The target was a prolyl 4-hydroxylase alpha subunit domain-containing protein from leotiomyceta.

Target sequence: MFGYHRPASTDLHVQIFSQDPFIAYIDNFVSHDEIDHLLKLSKGRYKTSMVYPGDKSHIDNSQRVSESAVLPRDETVIRIEERALAFQGWRGNSTYMQPMKTQRYGVNGFYNFHYDWDSLVEKGNRVTTYMVYLVADCTGGGTNFPRLPRPNDTRWCNIIFCDDDEYDGVTFKPRVGTAVFWENIHSNGSFHRGVRHASLPVKSGQKIGLNIWGWDKDWRPPMKLQD

Starting nanobody, numbered sequentially along the chain: EVQLVESGGGLVQAGESLRLSCAASGSTSGIVNMGWYRQPPGKQREGVAAIFDNGVTLYAESVKGRFAISKANAKNTVYLQMNSLRPEDTAVYYCKVLKGRNAYWGQGTQVTVSS

Predicted starting complex, target first:
């Protein structure tokens, strides 16, 4: 009986796509066992996802169609949080991780173009983002960054859609266990407009992602954004 | 298992330089990045710099332009060159390695910068 073990594929594999803004594609960021746990932990916690225009949160189907589940910090969630903190080790004050969210997208689910940086927050902000793909049994559903230049060589085509005629910029392929990591700031600490992004519509199947947001400095959850 | 040993700390005057070293031993395959954290007196540990296996470096804003992280050709030793030191750089400096999905930490080395 042949084993189905894939040697050497269990380590993190990092491809640094961009240095400004800093963007990395991280294979094997979470294991199958961790994915199964996060999906089980999310069950029964999903609510219609909100948008955050200005100082309010609300449901707006013209901008976002998905469901979100806020995860409690159990042993598995803490382990993944510590892994993210270790990966982004140059950002020590980013030790304040927002409660993790899973996001579930069915057919026609999407999140329109936005920033994770919130210009109305006075102290601290989301300085790092992980978009981790837990389920990617879908067509469509890529993560698009319209302001990033599309590279003119094919070495990146294993992680981005190189023949995309529909969307400007760069679209990362969703792949189970993989994270797209980016900094929401320039190296000088200022807000990076190049990381405007969207979760593109799911054309068939479903996608479930995990968002990990790292906050700089004195993070306090907004009362309106507790979901 | 990876074990990390820092060295090179000490007492210096503001404006001077120090070079920290961190030697990694044990099972060193699968290293994703190596870096430095520091813990100033009475404050939480904060990140300083990281270097990825492909040589890409990242820095905290407070040290950018003054500190330089590098690694030896064998990729088992990481260095932090600290130039133009300031009293606010006073801290215990820790080496950190991310290997696979796990982080490993050194015991720390004291850096004290007098005015």
């Amino acid at each position: 009986m042949f084993g189905y073990h894939r040697p050497a594929s269990t380590d993190l594999h990092v491809q640094i796509f961009s240095q400004d803004p800093f963007i990395a594609y991280i294979d094997n960021f979470v294991s199958h066992d961790e994915i199964d746990h996060l999906l089980k932990l999310s069950k029964g916690r999903y609510k219609t996802s909100m948008v955050y225009p200005g100082d309010k949160s609300h449901i707006d189907n013209s901008q976002r169609v998905s469901e979100s589940a806020v995860l409690p910090r159990d042993e598995t969630v803490i382990r993944i949080e510590e892994r993210a903190l270790a990966f982004q080790g140059w950002r020590g004050n980013s030790t304040y991780m927002q409660p993790m969210k899973t996001q579930r997208y069915g057919v026609n689910g999407f999140y329109n173009f936005h920033y994770d940086w919130d210009s109305l927050v006075e102290k601290g902000n989301r300085v790092t983002t992980y978009m981790v793909y837990l389920v990617a049994d879908c067509t469509g559903g890529g993560t698009n960054f319209p302001r990033l230049p599309r590279p003119n060589d094919t070495r990146w085509c294993n992680i981005i859609f190189c023949d995309d005629d529909e969307y400007d910029g760069v679209t990362f392929k969703p792949r189970v266990g993989t994270a797209v990591f980016w900094e929401n700031i320039h190296s000088n600490g200022s807000f990076h407009r190049g990381v405007r992004h969207a979760s593109l519509p799911v054309k068939s199947g479903q996608k479930i992602g995990l968002n990990i947001w790292g906050w700089d400095k004195d993070w306090r959850p907004p009362m309106k954004l507790q979901d | 298992e990876v074990q990390l040993v820092e060295s090179g700390g000490g007492l210096v005057q503001a404006g001077e330089s120090l070079r920290l070293s961190c030697a990694a031993s044990g099972s060193t395959s699968g290293i994703v990045n190596m870096g430095w954290y520091r813990q100033p007196p009475g404050k939480q540990r904060e990140g300083v710099a990281a270097i990825f296996d492909n040589g890409v470096t990242l820095y905290a804003e407070s040290v950018k332009g003054r500190f330089a992280i590098s690694k030896a050709n064998a990729k088992n030793t990481v260095y932090l060159q600290m130039n133009s030191l300031r009293p606010e750089d006073t801290a215990v400096y820790y080496c950190k390695v991310l290997k696979g999905r796990n982080a490993y930490w050194g015991q720390g080395t004291q850096v004290t910068v007098s005015s």

All structures and effects on binding described here were computed, not measured.

Trial 1 made the nanobody mutation Asn33→Phe in CDR1, which was predicted to be strongly deleterious. Asn33 had hydrogen-bonded to the backbone of target Phe87, whereas the mutant could not be placed reliably on the target. A phenyl ring cannot form that bond, and its bulk may also have interfered. The starting design remained the parent sequence.

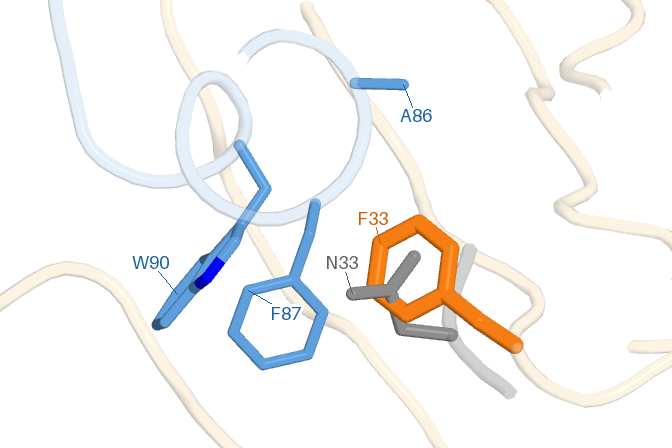
Asn33→Phe is shown with the old side chain in gray, the new one in orange, and target Ala86, Phe87 and Trp90 in blue. Throughout, dashed lines are the polar contacts of just the one model drawn; the discussion ignores those that don't recur across predictions.

In trial 2, Thr57→Ala in CDR2 greatly underperformed in silico. Thr57 had made no consistent contact with the target, so the contacts did not explain why the mutant's binding mode became uncertain. The threonine may have helped shape CDR2.

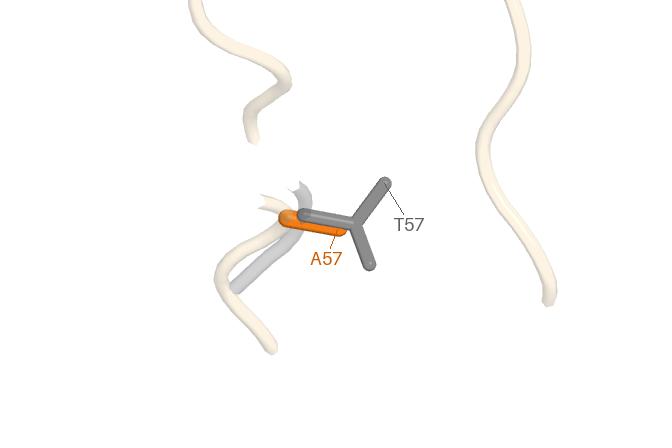
Thr57→Ala is overlaid on the parent's pose, with no target residue near enough to draw.

Trial 3, Asn54→Leu in CDR2, was predicted to be neutral and was not kept. Asn54 had only grazed target Ile16, and leucine found no lasting partner, suggesting a peripheral position where added hydrophobicity offered little.

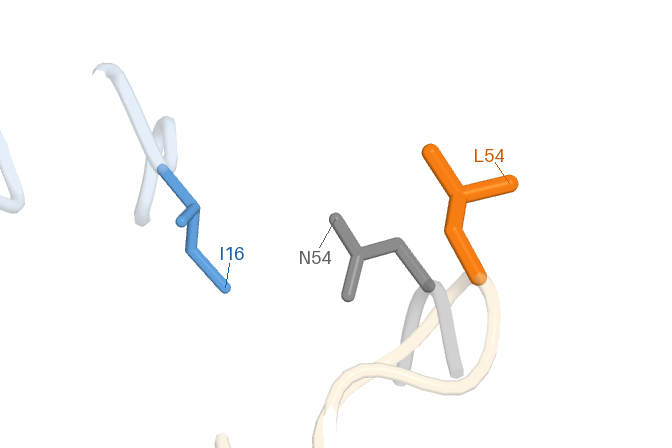
Asn54→Leu is shown near target Ile16.

Gly100→Leu in CDR3, trial 4, was far inferior by the score. Gly100 had lightly brushed target Asp11 and Leu12, while the mutant had no dependable placement. There may have been no room for a side chain, or the loop may have needed glycine's backbone flexibility.

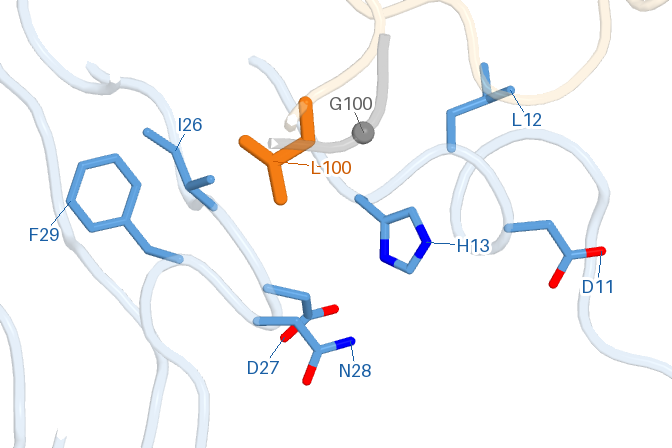
Gly100→Leu is shown among target residues including Asp11, Leu12 and Asn28.

Trial 5 introduced Arg101→Phe in CDR3, which underperformed badly in silico. Arg101 had rested against target Leu12, Ser31 and Arg83 and hydrogen-bonded to the backbone of target Asn28. Phenylalanine removed a positive charge close to that of target Arg83, yet no convincing complex emerged. Relieving the repulsion was apparently not enough with a side chain unable to donate a hydrogen bond.

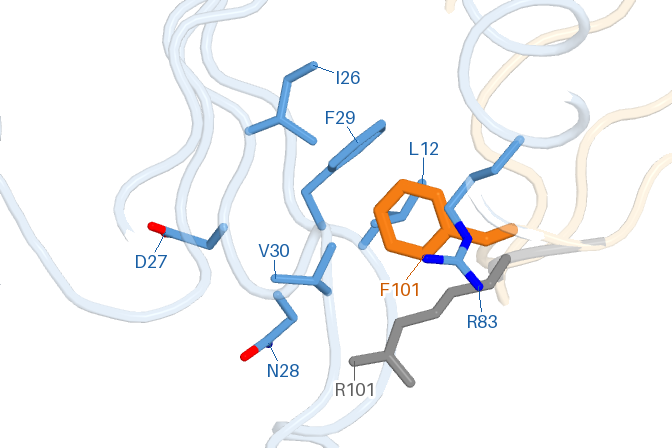
Arg101→Phe is overlaid on the parent's pose near target Leu12, Asn28 and Arg83.

In trial 6, Leu98→Ile in CDR3 was predicted to be highly deleterious. Leu98 had lain against Ala86 and Phe87 on a target helix, and the mutant's position was unresolved. As the two side chains are equal in size, the fit or the loop conformation probably depended on where the chain branched.

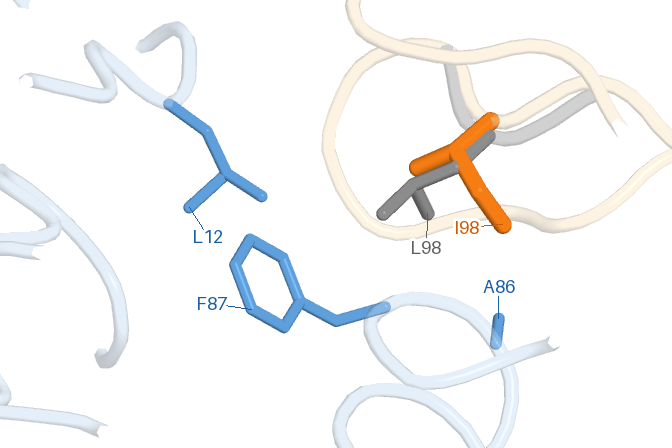
Leu98→Ile is overlaid on the parent's pose beside target Leu12, Ala86 and Phe87.

Trial 7, Val56→Trp in CDR2, was markedly inferior by the score. Val56 had fitted against target Ile16 and Gln19, and the much larger indole may have crowded them, although the mutant's structure was too uncertain to confirm this.

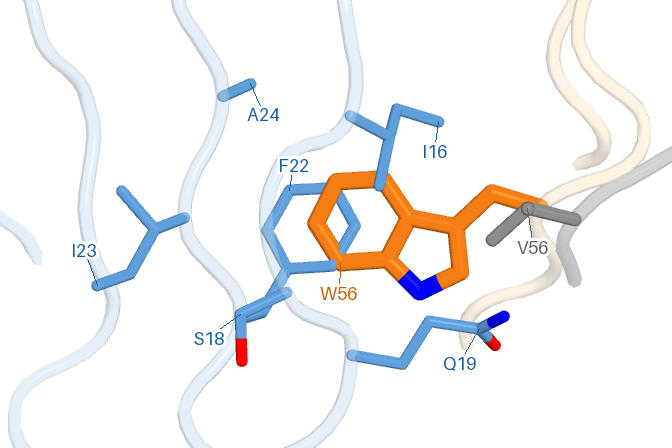
Val56→Trp is overlaid on the parent's pose near target Ile16, Gln19 and Phe22.

In trial 8, Arg101→Trp in CDR3 far outperformed the starting design in silico and became the parent sequence. Trp101 retained the contacts with target Leu12, Ser31 and Arg83 and the hydrogen bond to the target's Asn28 backbone. It added packing against target Thr10, Val30 and Glu34, plus a backbone-to-backbone hydrogen bond with Thr10. The indole probably suited this site because it is broad and uncharged but, unlike phenylalanine, still carries a hydrogen-bond donor.

Elsewhere, nanobody Val56 gained contact with target Phe22. Framework residues Tyr37, Glu61 and Lys64 lost interactions with target Leu85, Asn188 and Ser187, respectively, but the gains apparently outweighed these losses.

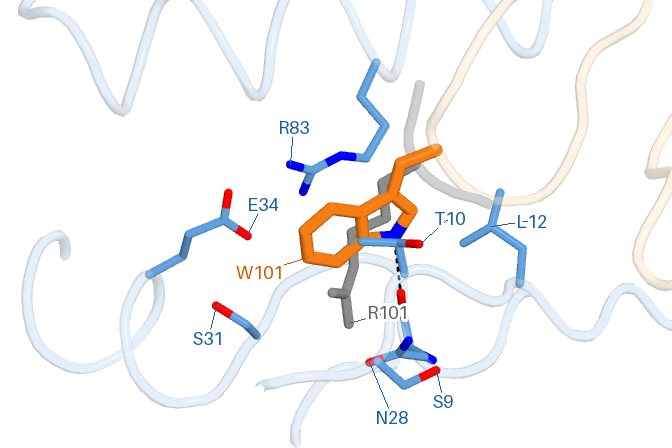
Arg101→Trp is shown among target residues including Thr10, Leu12, Asn28, Glu34 and Arg83.

Trial 9 added Ala103→Val in CDR3, which was predicted to be beneficial. Alanine had had no regular target contact, whereas valine just reached target Ala86. So light a touch hardly explained the gain, and the branched side chain may also have steadied the base of the loop. The parent sequence now carried Arg101→Trp/Ala103→Val.

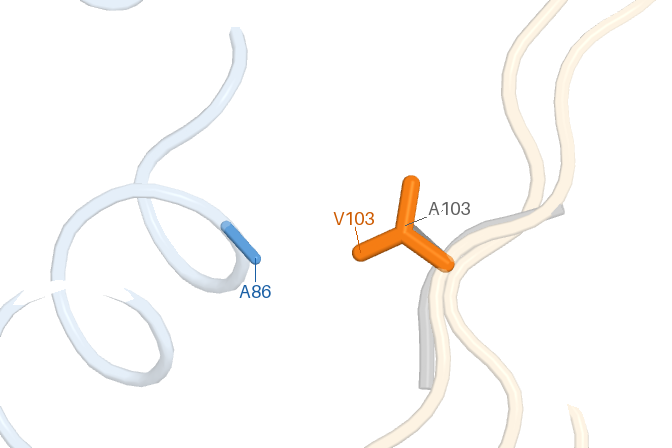
Ala103→Val is shown beside target Ala86.

Ala50→Leu in CDR2, trial 10, was inferior to this new parent sequence by the score. Ala50 had sat against target Trp90, and leucine touched target Gly89 as well. The extra contact may have reflected crowding of a space that a methyl group already filled.

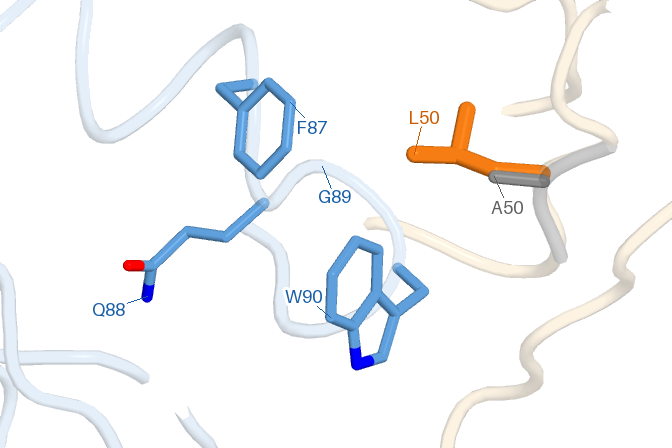
Ala50→Leu is shown with target Phe87, Gln88, Gly89 and Trp90.

In trial 11, Ser29→Phe in CDR1 underperformed by a wide margin in silico. Neither residue engaged the target consistently, and nanobody Val32 and Phe52 even gained contact with target Val14. The contacts left this result unexplained.

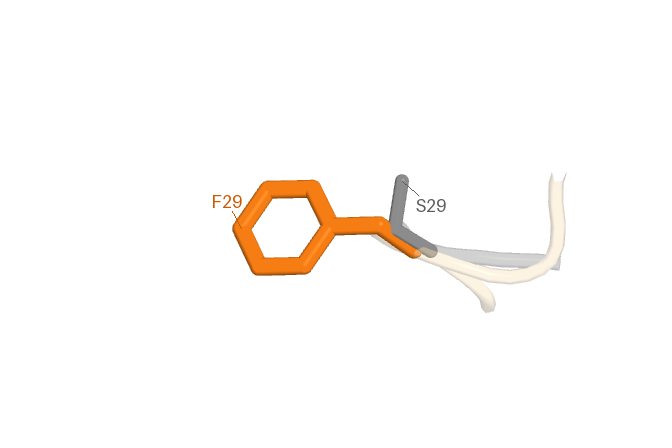
Ser29→Phe is shown with no target residue close enough to draw.

Trial 12, Ala50→Phe in CDR2, was predicted to be strongly deleterious. Like leucine, phenylalanine met target Gly89 in addition to Trp90. Nanobody Trp101 picked up target Ser9, but nanobody Val56 lost target Phe22. The penalty grew from leucine to phenylalanine, suggesting that bulk here disturbed the seating of CDR2.

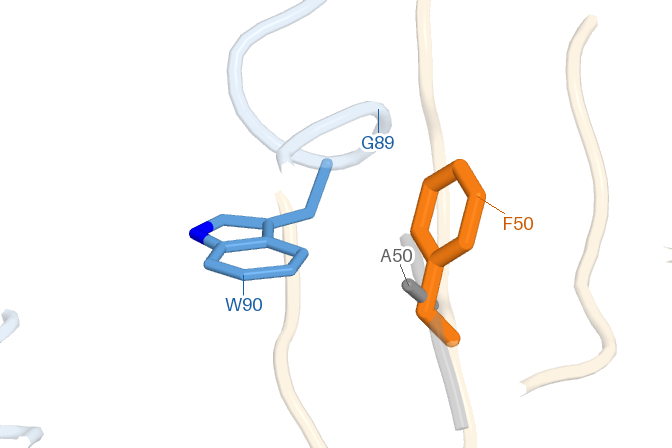
Ala50→Phe is shown with target Gly89 and Trp90.

With Asn102→Leu in CDR3, trial 13 was far inferior by the score. Asn102 had skimmed target Thr10, while leucine held no stable contact. Renewed interactions of nanobody Glu61 and Lys64 with target Asn188 and Ser187 did not compensate. The lost contact seemed too slight to account for the drop, so asparagine may have supported the loop next to Trp101.

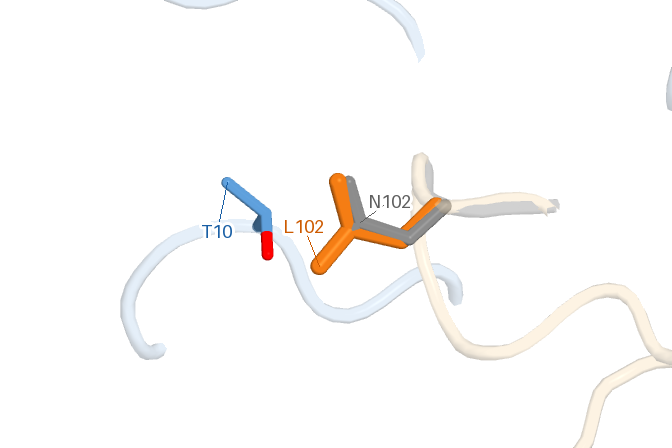
Asn102→Leu is shown near target Thr10.

In trial 14, Trp101→Gln in CDR3 greatly underperformed in silico. Glutamine kept the hydrogen bond to target Asn28 and the packing against target Ser31 and Arg83, and its backbone formed a hydrogen bond to Arg83. However, it gave up target Thr10, Leu12, Val30 and Glu34, and nanobody Val56 and Leu98 also lost some packing. An uncharged donor was apparently insufficient without the broad ring.

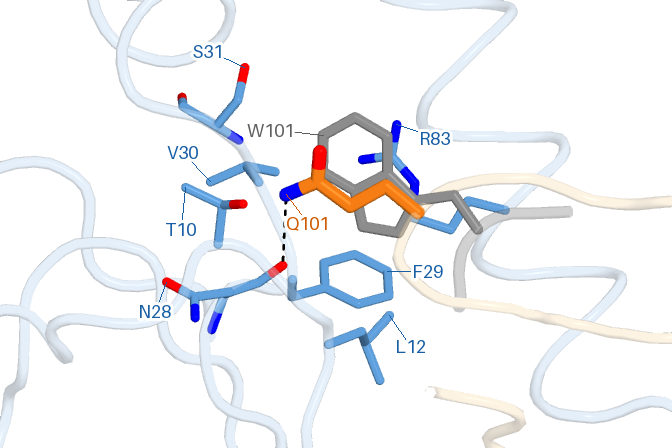
Trp101→Gln is shown among target residues including Thr10, Asn28, Ser31 and Arg83.

Trial 15, the reversion Trp101→Arg with Val103 retained, was predicted to be highly deleterious. Arginine hydrogen-bonded to the backbones of target Thr10 and Asn28, but its packing was limited to target Ser31 and Arg83, and it again put like charges together. Polar contacts seemed a poor substitute for the surface that tryptophan covered.

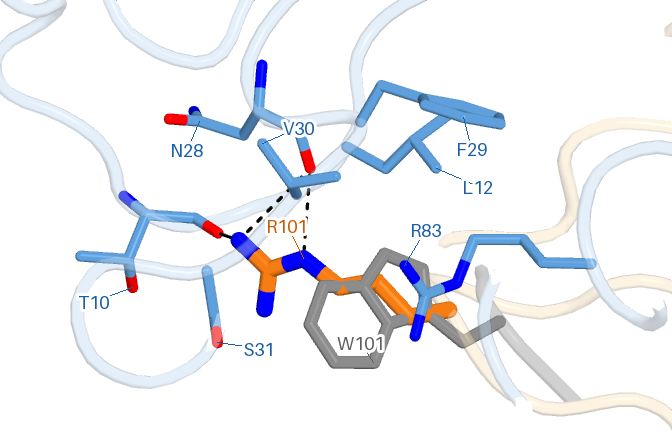
Trp101→Arg is shown among target residues including Thr10, Asn28, Ser31 and Arg83.

Asn102→Val in CDR3, trial 16, was markedly inferior by the score. The faint contact with target Thr10 disappeared and nothing replaced it. Leucine and valine had thus fared alike, consistent with a need for asparagine's polarity or backbone preferences, though the contacts did not settle the cause.

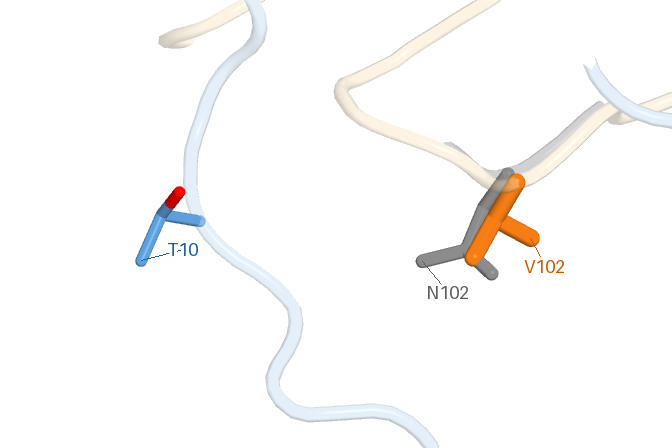
Asn102→Val is shown near target Thr10.

The best design was Arg101→Trp/Ala103→Val, which far outperformed the starting nanobody in silico and had a confidently predicted interface.

Final sequence: EVQLVESGGGLVQAGESLRLSCAASGSTSGIVNMGWYRQPPGKQREGVAAIFDNGVTLYAESVKGRFAISKANAKNTVYLQMNSLRPEDTAVYYCKVLKGWNVYWGQGTQVTVSS

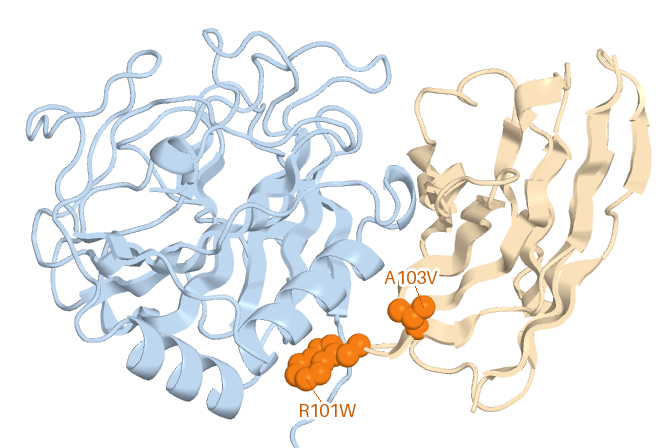
The final complex is shown with the target in pale blue, the nanobody in pale orange, and its Trp101 and Val103 side chains as orange spheres.

Overall, the predictions favored a large, uncharged aromatic donor at nanobody position 101, where tryptophan covered target Thr10, Leu12, Val30, Ser31, Glu34 and Arg83 while bonding to the Asn28 backbone. They also preferred valine to alanine at position 103. Much of the remaining interface was hydrophobic: nanobody Ala50, Phe52, Val56 and Leu58 covered target Ile16, Phe22, Phe87 and Trp90, while nanobody Val32 and Leu98 met target Leu12, Ala86 and Phe87. Nanobody Asn33 and Lys96 supplied hydrogen bonds to the target backbone at Phe87 and Ala86.

On the nanobody, the predictions favored keeping positions 50, 56 and 100 compact and retaining Leu98 and Thr57. They disfavored arginine, glutamine or phenylalanine at position 101, as well as the hydrophobic replacements tried for Ser29, Asn33 and Asn102, even where the original residue made little or no contact with the target.